Q: The target is the heterocyst differentiation protein from Cyanophyceae.

Target sequence: MEKIEQYRQSIEELLISHADSDSSDLDIESQLILDTKNAHYQLLELGWEGMKRIYNCVMHLDIKDGKIWIQRNMIDVDIAQELLEIGIKKEDIVLGLHPPYKRPYTGYGVA

Starting antibody Fv, with heavy (HC) and light (LC) chains each numbered sequentially: VH: QITLKESGPTLVKPTQTLTLTCTFSGFFLSLDGVELSWIRQPPGKALEWLASILVFDVQIYNPSLKSRLTVTKDTSKNQVVLTMTNMDPVDTATYYCARSDDDIIVYWGQGTLVTVSS VL: DIQMTQSPSSLSTSVGDRVTITCRASQDISNGLAWYQQKPGKAPKLLIYDATSLQSGVASRFSGSGSGTDFTFTISSLQPEDVATYFCQQYRAIPPTFGQGTKLEIK

Predicted structure:
């Protein structure tokens, strides 16, 4: 219970830090989607680049069965390493962006 | 435009350590779904996967060769380096660097033939 | 390890003929199978992924079918440029494994 609340706070702070570091020139914005009730956390990038629609999920993390799942990462940042530096145990980080058959070989947690 | 190129020695003596470098361009290793692999092909034989580097600096190795293999990356140079210890003539093969998108190997380097002999 | 068994090991046939190559996995791999073409001295080229999907830029005479353990690769009408070795690869278990290949020649 206390661990899960710590994980939630760490995820939110991580996502906010990456939203704050984004350039906001032109017509592109970052949006944080923080569903704390169901433990789904996303950073979106959306807007227009000229006439091209921009709509991307940049990061997606979940808390699931007491572990942090990294579901998507589309920026040049090692967010698993950032979670480790905050003090989150490697076995509590699941690389959900890899298929299940690879996860036992990653050294990170498994479901 | 995505490119991969293998470099390293073409002749290695038995017991020596092989070091091969894959220099890549046109992508980042940090993107999800992207994986860079070392795969070899002995003359006239099937391809054999050796190792991969995944997002977040995760390395996975063929269990049958794990004790002999190390993969490292240098993102400042866009390079991935394979080290294979205790080379033997049976390790004579063409070594490929390859990129996978969502588990599917789509991009291959030209390959480099490594011969292991006295 | 999941073993990939191809049949036949070699095949000699005529331009315009239908070519069929099979690949059998020692375990259920669902649709996690790709087919590659490899010409002498060249790197493999991806033709088919997810068992049935044609890779972008690949001629429509190439096709794949199957799921589970039994897979088939087909060239509907053989062309002279199709002389190559063809092989399958599974990507549902570590290590990913490759078939021994089928060498295709023209009579």
């Amino acid at each position: 219970m206390e661990k899960i609340e710590q994980y939630r706070q760490s995820i939110e702070e991580l996502l906010i830090s990456h939203a704050d570091s984004d350039s906001s020139d032109l017509d592109i914005e970052s949006q944080l989607i923080l569903d704390t009730k169901n433990a789904h956390y996303q950073l979106l990038e959306l807007g227009w680049e000229g006439m091209k629609r921009i709509y991307n999920c940049v990061m997606h993390l979940d808390i699931k069965d007491g572990k942090i799942w990294i579901q998507r990462n589309m920026i040049d940042v090692d967010i698993a390493q950032e979670l480790l530096e905050i003090g989150i145990k490697k076995e509590d980080i699941v690389l959900g962006l890899h298929p299940p058959y690879k996860r036992p070989y990653t050294g990170y947690g498994v479901a | 435009q995505i490119t991969l190129k293998e470099s390293g020695p073409t002749l290695v003596k038995p017991t020596q350590t092989l070091t091969l470098t894959c220099t890549f361009s046109g992508f980042f290793l940090s993107l999800d779904g992207v994986e860079l692999s070392w795969i070899r092909q002995p003359p006239g034989k099937a391809l054999e996967w050796l190792a991969s580097i995944l997002v977040f600096d995760v390395q996975i190795y063929n269990p049958s060769l794990k004790s002999r293999l190390t993969v490292t990356k240098d993102t400042s140079k866009n390079q991935v380096v394979l080290t294979m210890t205790n080379m033997d003539p049976v390790d004579t093969a063409t070594y490929y660097c390859a990129r996978s998108d969502d588990d599917i190997i789509v991009y291959w380097g030209q390959g480099t033939l490594v011969t292991v002999s006295s | 390890d999941i073993q990939m068994t191809q049949s036949p090991s070699s095949l000699s046939t005529s331009v315009g003929d239908r070519v069929t190559i099979t690949c059998r996995a020692s375990q259920d791999i669902s649709n996690g199978l790709a087919w590659y073409q490899q010409k002498p001295g060249k790197a493999p080229k991806l033709l088919i992924y997810d068992a049935t999907s044609l890779q972008s830029g690949v001629a429509s005479r190439f096709s794949g079918s199957g799921s589970g353990t039994d897979f088939t690769f087909t060239i509907s009408s053989l062309q002279p440029e199709d002389v190559a070795t063809y092989f399958c690869q599974q990507y549902r278990a570590i290590p990913p494994t490759f078939g021994q290949g089928t060498k295709l020649e023209i009579k």

A: Every structure and outcome here comes from prediction, and none from measurement.

Q: How does the mutant HC E35Y + HC V58L compare with the start?

A: HC E35 forms a salt bridge with target K102, and HC V58 rests against target T106 and Y108. The pair is strongly disfavored by the calculation. No reliable pose emerges, so the new contacts are unknown. Lost charge pairing or added bulk could be responsible, but neither swap is isolated.

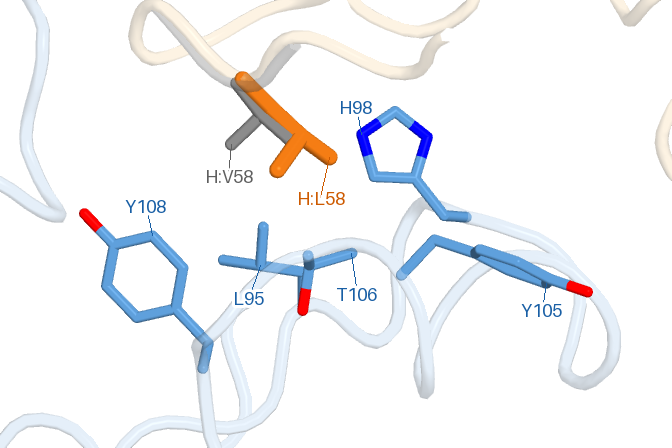
HC V58L is shown near target T106 and Y108, with the old side chain gray, the new one orange and target residues blue. Here and below, any dashes link polar atoms that lie close in one sampled model; only those that persist from model to model count as bonds in the text.

Q: What about HC F56H?

A: HC F56 sits in a largely hydrophobic patch formed by target I70, N73, D78, I79, A80, L95 and L97. The swap is a predicted loss. Histidine hydrogen-bonds to target D78 but lets go of N73, I79 and L97. The new polar bond probably cannot make up for the broader packing of phenylalanine.

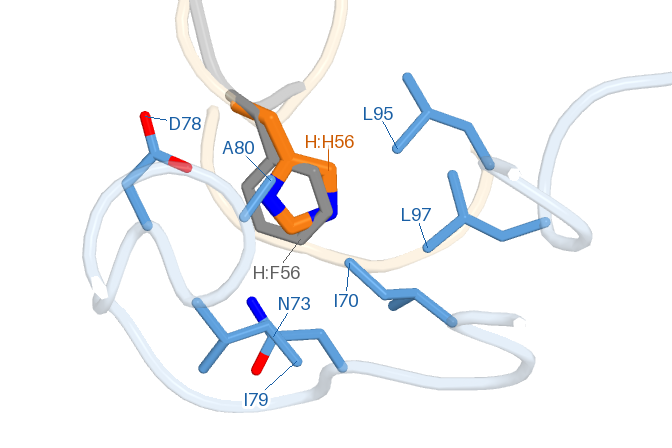
HC F56H is shown among target I70, D78, I79, A80, L95 and L97.

Q: What happens with HC S30N + HC D32S, in CDR-H1?

A: HC S30 hydrogen-bonds to target D76, while HC D32 lies against target R72, N73 and L97 and bonds to the N73 backbone. The modelled interface improves, and this mutant becomes the running best.

HC N30 keeps the bond to target D76, reaches V77 and adds a hydrogen bond from its own backbone to N73. HC S32 sheds the aspartate's packing but retains the backbone bonds, and HC L31 now touches target I75. A closer fit between the loops may explain the gain, though neither swap can take the credit alone.

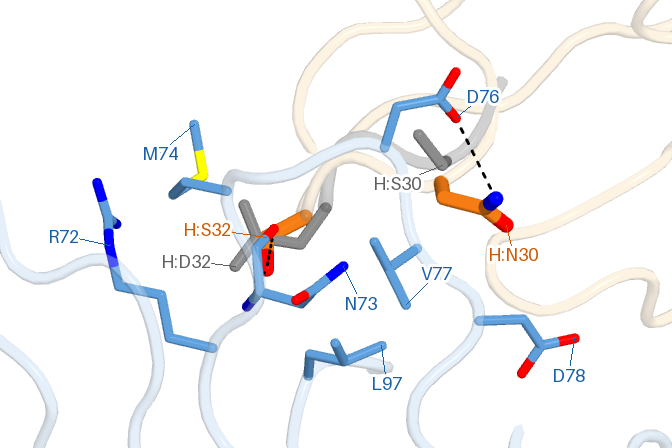
HC S30N + HC D32S is shown beside target R72, N73, D76 and V77.

Q: And HC F56H on this new background?

A: HC F56 still covers the same patch. This time the modelled interface deteriorates sharply. Histidine touches target D78, A80, L95 and L97, loses I70, N73 and I79, and makes no bond to D78. Again, a smaller, more polar ring seems a poor match.

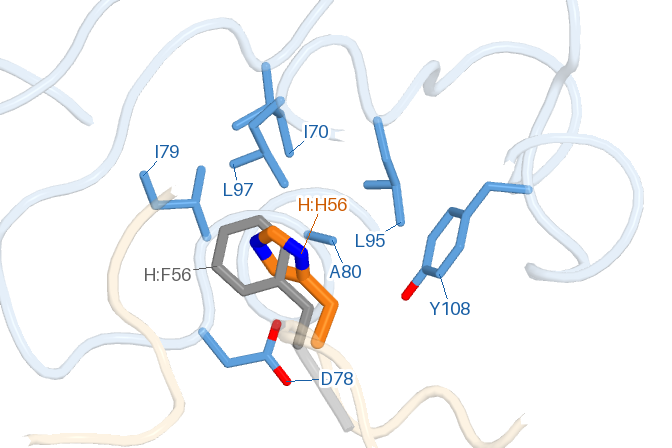
HC F56H is shown with target I70, D78, A80, L95 and L97.

Q: What does HC D103L do in CDR-H3?

A: HC D103 packs against and hydrogen-bonds to target Y101, and forms a salt bridge with K102. The mutant is predicted to bind more weakly. Leucine touches both residues but cannot make those polar bonds. Neighboring HC D102 takes them over, apparently without fully compensating.

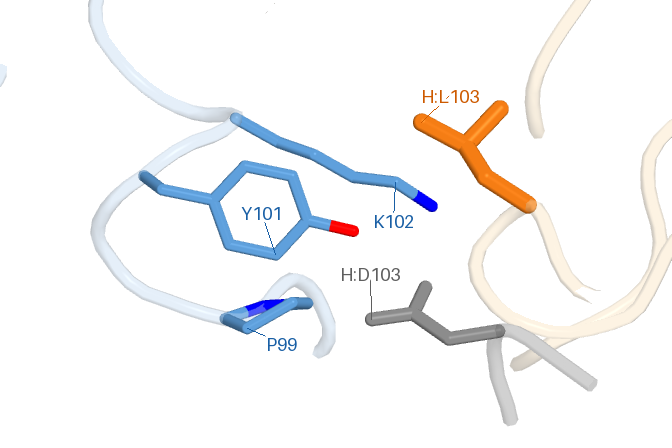
HC D103L is shown beside target P99, Y101 and K102.

Q: How does HC F28R fare?

A: HC F28, in CDR-H1, leans on target D76. The prediction is essentially unchanged, so the running best keeps phenylalanine. Arginine also leans on target D76 but forms no salt bridge, which may be why the opposite charge brings no benefit.

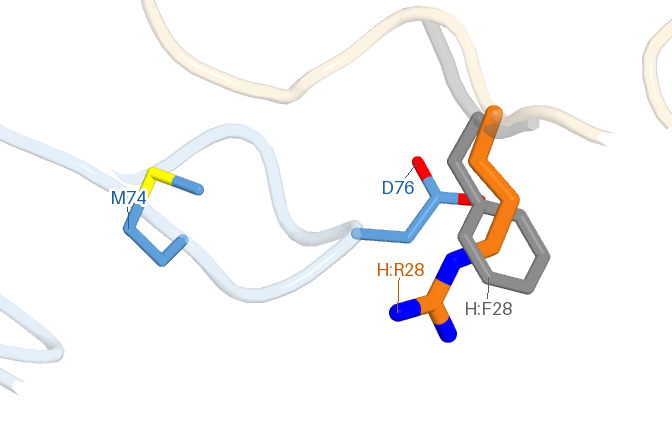
HC F28R is shown near target M74 and D76.

Q: And HC I60R?

A: In the running best, HC I60 of CDR-H2 contacts target Y105. The result is a large predicted loss. Arginine keeps that contact, while HC D103 stops packing against target Y101. These small changes hardly explain the size of the loss, although a positive charge near target K102 could contribute.

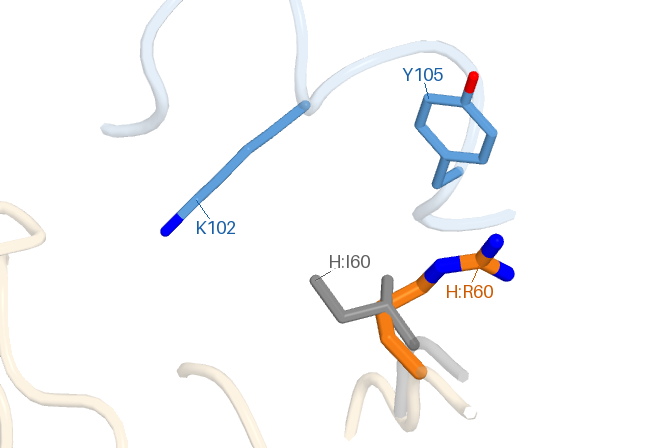
HC I60R is shown with target K102 and Y105.

Q: What comes of HC F56I?

A: The HC F56 ring spans the patch around target I70, I79 and L95. The calculation strongly disfavors the swap. Isoleucine reaches only target D78, A80 and L97. Hydrophobicity alone therefore seems insufficient, and the ring's size and flat shape probably matter.

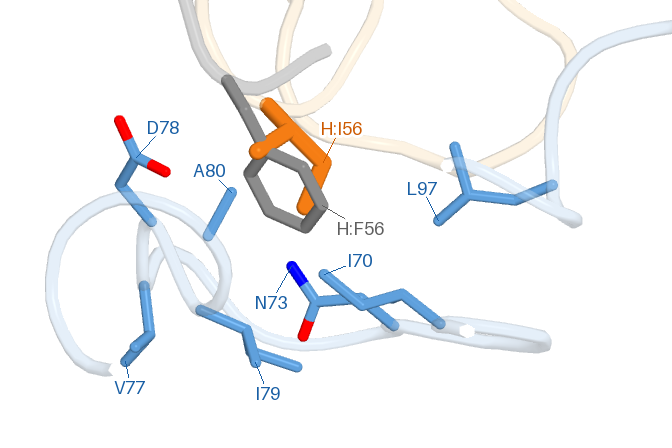
HC F56I is shown among target I70, D78, I79, A80 and L97.

Q: What about HC D103G?

A: HC D103 has its polar bonds to target Y101 and K102. With glycine, the modelled interface deteriorates. The position now only grazes target K102, and a new contact between HC S32 and target R72 apparently does not offset the missing side chain.

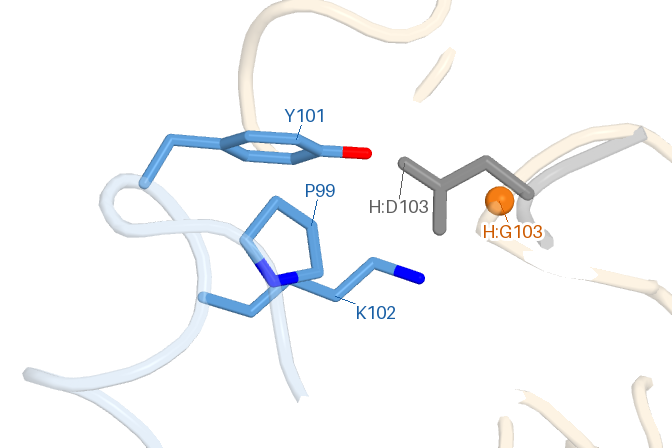
HC D103G is shown near target P99, Y101 and K102.

Q: How does HC D103S + LC I94V turn out?

A: Both original residues engage target Y101 and K102, and LC I94, in CDR-L3, also touches target Y105. Weaker binding is predicted. Serine offers just a hydrogen bond to target K102, while valine keeps Y101 and Y105 but loses K102. A looser hold on that lysine is a plausible cause, with either swap possibly contributing.

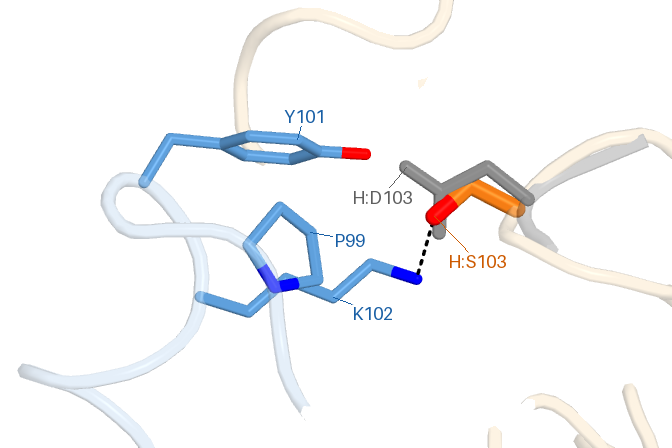
HC D103S is shown with target P99, Y101 and K102.

Q: And HC V55A + HC D103T?

A: HC V55, in CDR-H2, lies against target L97 and H98, and HC D103 bonds to target Y101 and K102. The calculation finds little difference, and neither swap is kept. Threonine only brushes target P99, Y101 and K102, but the backbone of HC A55 hydrogen-bonds to target H98, and HC I60 gains contact with target K102. These additions may compensate, so the aspartate's salt bridge does not look indispensable.

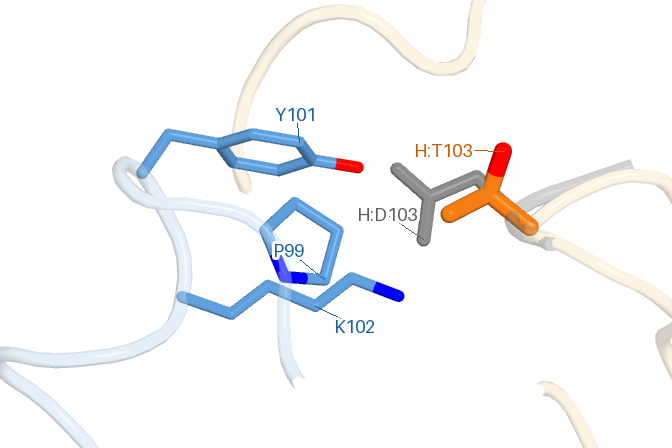
HC D103T is shown beside target P99, Y101 and K102.

Q: What happens with HC S32K + HC D103F?

A: HC S32 bonds to the backbone of target N73, and HC D103 to target Y101 and K102. This mutant is predicted to bind far more weakly. Lysine engages target M74 and D76 instead, HC N30 loses target N73 and V77, and HC F28 loses target D76. HC F103 packs against the aspartate's partners without polar bonds. A displaced CDR-H1 may be adding to the cost of those missing bonds.

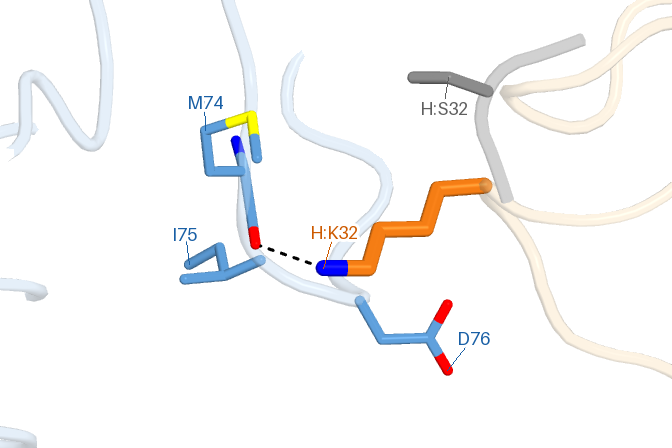
HC S32K is shown near target M74, I75 and D76, with the old binder overlaid on the new pose.

Q: What does HC Q59M do?

A: HC Q59, in CDR-H2, makes only glancing contact with target Y105. The outcome is a predicted tie, so glutamine stays. Methionine has no lasting contact, suggesting a peripheral position. HC D57 also comes near the like-charged target D78, with no evident net cost.

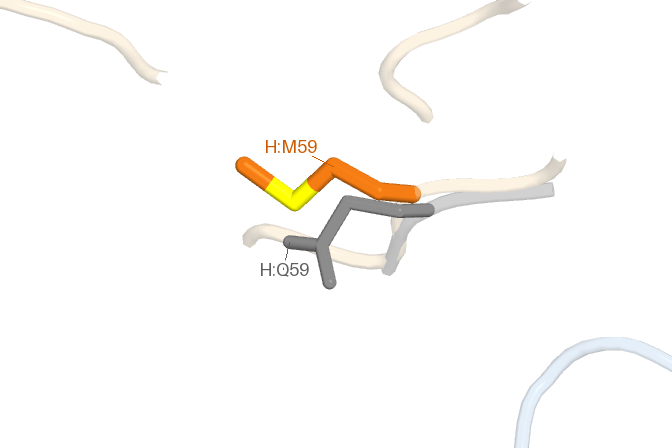
HC Q59M is shown with no target residue close enough to draw.

Q: How about HC N30Y + HC S32D?

A: HC N30 bonds to target N73 and D76 and touches V77, while HC S32 pairs backbone to backbone with target N73. The combination is disfavored by the calculation. Tyrosine merely rests on target D76. The restored aspartate touches target R72, M74 and L97 and still bonds to N73, but the backbone pairing is gone. HC L31 also loses target M74 and I75, so the whole loop probably sits less well.

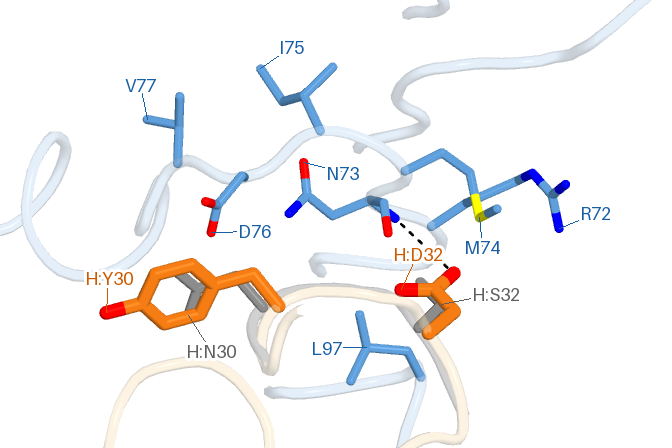
HC N30Y + HC S32D is shown with target R72, N73, M74, D76 and L97.

Q: And HC L31I?

A: HC L31 nestles against target M74 and I75. The mutant is predicted to bind more tightly and becomes the running best. Isoleucine touches the same residues, so the contacts do not explain the gain. Its branching closer to the backbone might refine the fit or steady the loop.

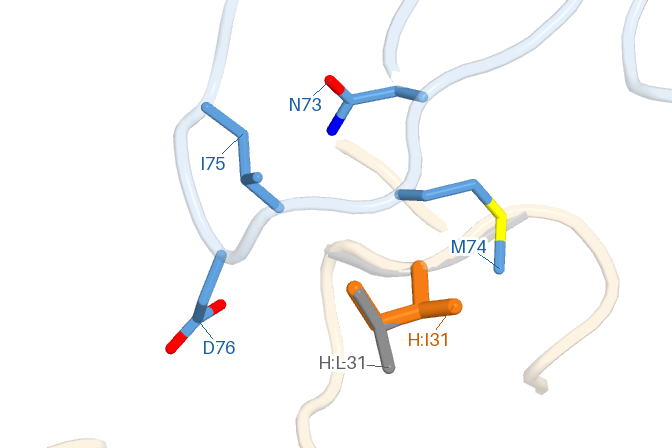
HC L31I is shown beside target N73, M74, I75 and D76.

Q: What comes of HC V55A + LC I94V?

A: HC V55 contacts target L97 and H98, and LC I94 contacts target Y101, K102 and Y105. The modelled interface holds about level, and the running best stands. Alanine trades its packing for a backbone bond to target H98. Valine loses target K102, which HC I60 picks up. These exchanges may roughly cancel.

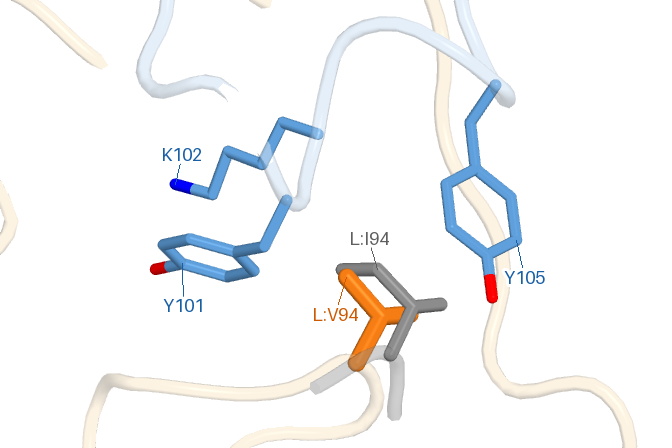
LC I94V is shown with target Y101, K102 and Y105.

Q: How does HC N30Q + HC F56Q fare?

A: HC N30 engages target N73, D76 and V77, and HC F56 covers the hydrophobic patch. The predicted loss is large. HC Q30 keeps target N73 and V77 and touches D78, but loses D76. HC Q56 bonds to the backbone of target A80 yet gives up I70, N73, I79 and L97. Lost ring packing would fit the other HC F56 mutants, though both swaps may contribute.

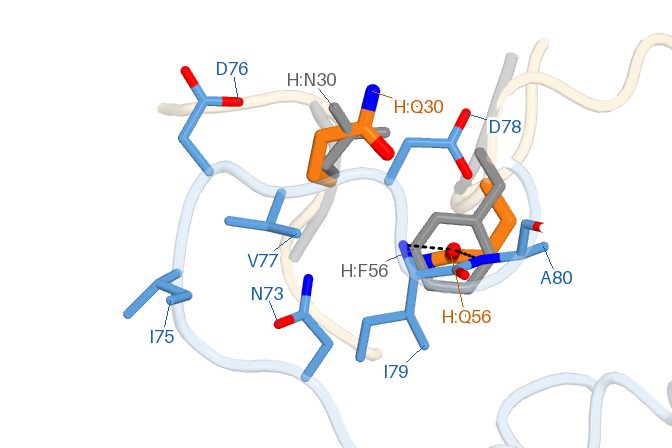
HC N30Q + HC F56Q is shown near target N73, D76, V77, D78 and A80.

Q: What about HC F28Y + HC L54G?

A: HC F28 touches target D76, and HC L54, in CDR-H2, touches target H98. The calculation disfavors the pair. Tyrosine preserves its contact, but glycine makes no stable one. HC V55 also loses target H98, and HC D103 no longer packs against target Y101. Reduced support around target H98 is a likely reason, although the swaps are not separated.

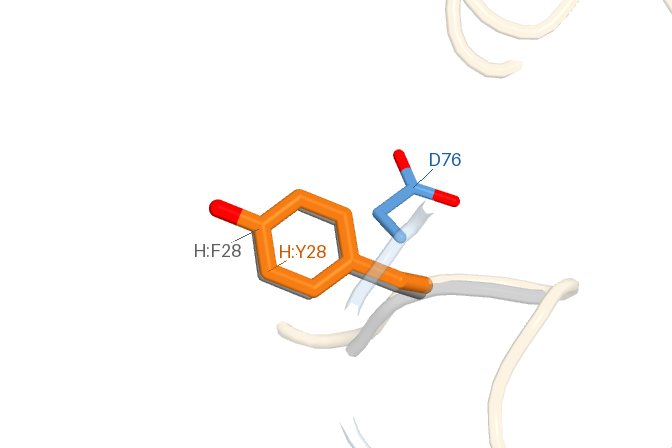
HC F28Y is shown beside target D76.

Q: Which design is best overall?

A: It carries HC S30N + HC L31I + HC D32S. The calculation strongly favors it over the start, and its interface is modelled with confidence.

Final sequence: VH: QITLKESGPTLVKPTQTLTLTCTFSGFFLNISGVELSWIRQPPGKALEWLASILVFDVQIYNPSLKSRLTVTKDTSKNQVVLTMTNMDPVDTATYYCARSDDDIIVYWGQGTLVTVSS VL: DIQMTQSPSSLSTSVGDRVTITCRASQDISNGLAWYQQKPGKAPKLLIYDATSLQSGVASRFSGSGSGTDFTFTISSLQPEDVATYFCQQYRAIPPTFGQGTKLEIK

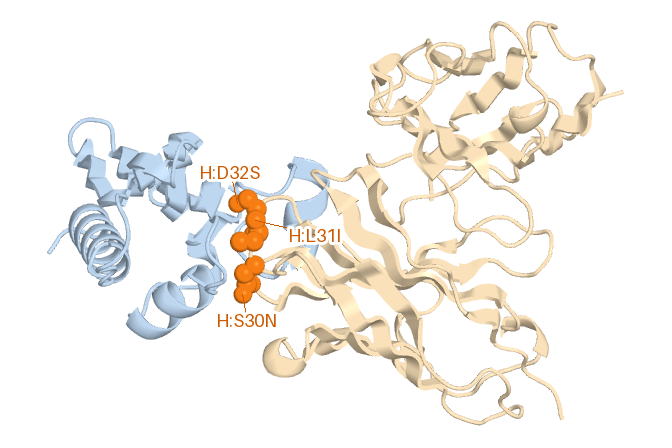
The final complex is shown with the target pale blue, the binder pale orange and side chains that differ from the start as orange spheres.

Q: What does this target want from a binder?

A: The predictions favor phenylalanine at HC 56, spread over the patch around target I70, I79, L95 and L97. Along target N73 to V77, they favor compact hydrogen-bonding residues, HC N30 and HC S32, flanking the hydrophobic HC I31.

At the target helix bearing Y101, K102 and Y105, the favored design pairs acidic HC E35 and HC D103 with the lysine, and sets nonpolar HC I60 and LC I94 against the tyrosine surface. HC L54 covers target H98. HC 28, HC 55, HC 59 and LC 94 appear more tolerant.

The predictions argue against smaller or more polar residues at HC 56 and arginine at HC 60. Replacing HC D103 is usually a loss, with threonine alongside HC V55A the exception. More tentatively, because the evidence comes from paired swaps, they discourage larger residues at HC 30 and HC 32, glycine at HC 54, and HC E35Y + HC V58L.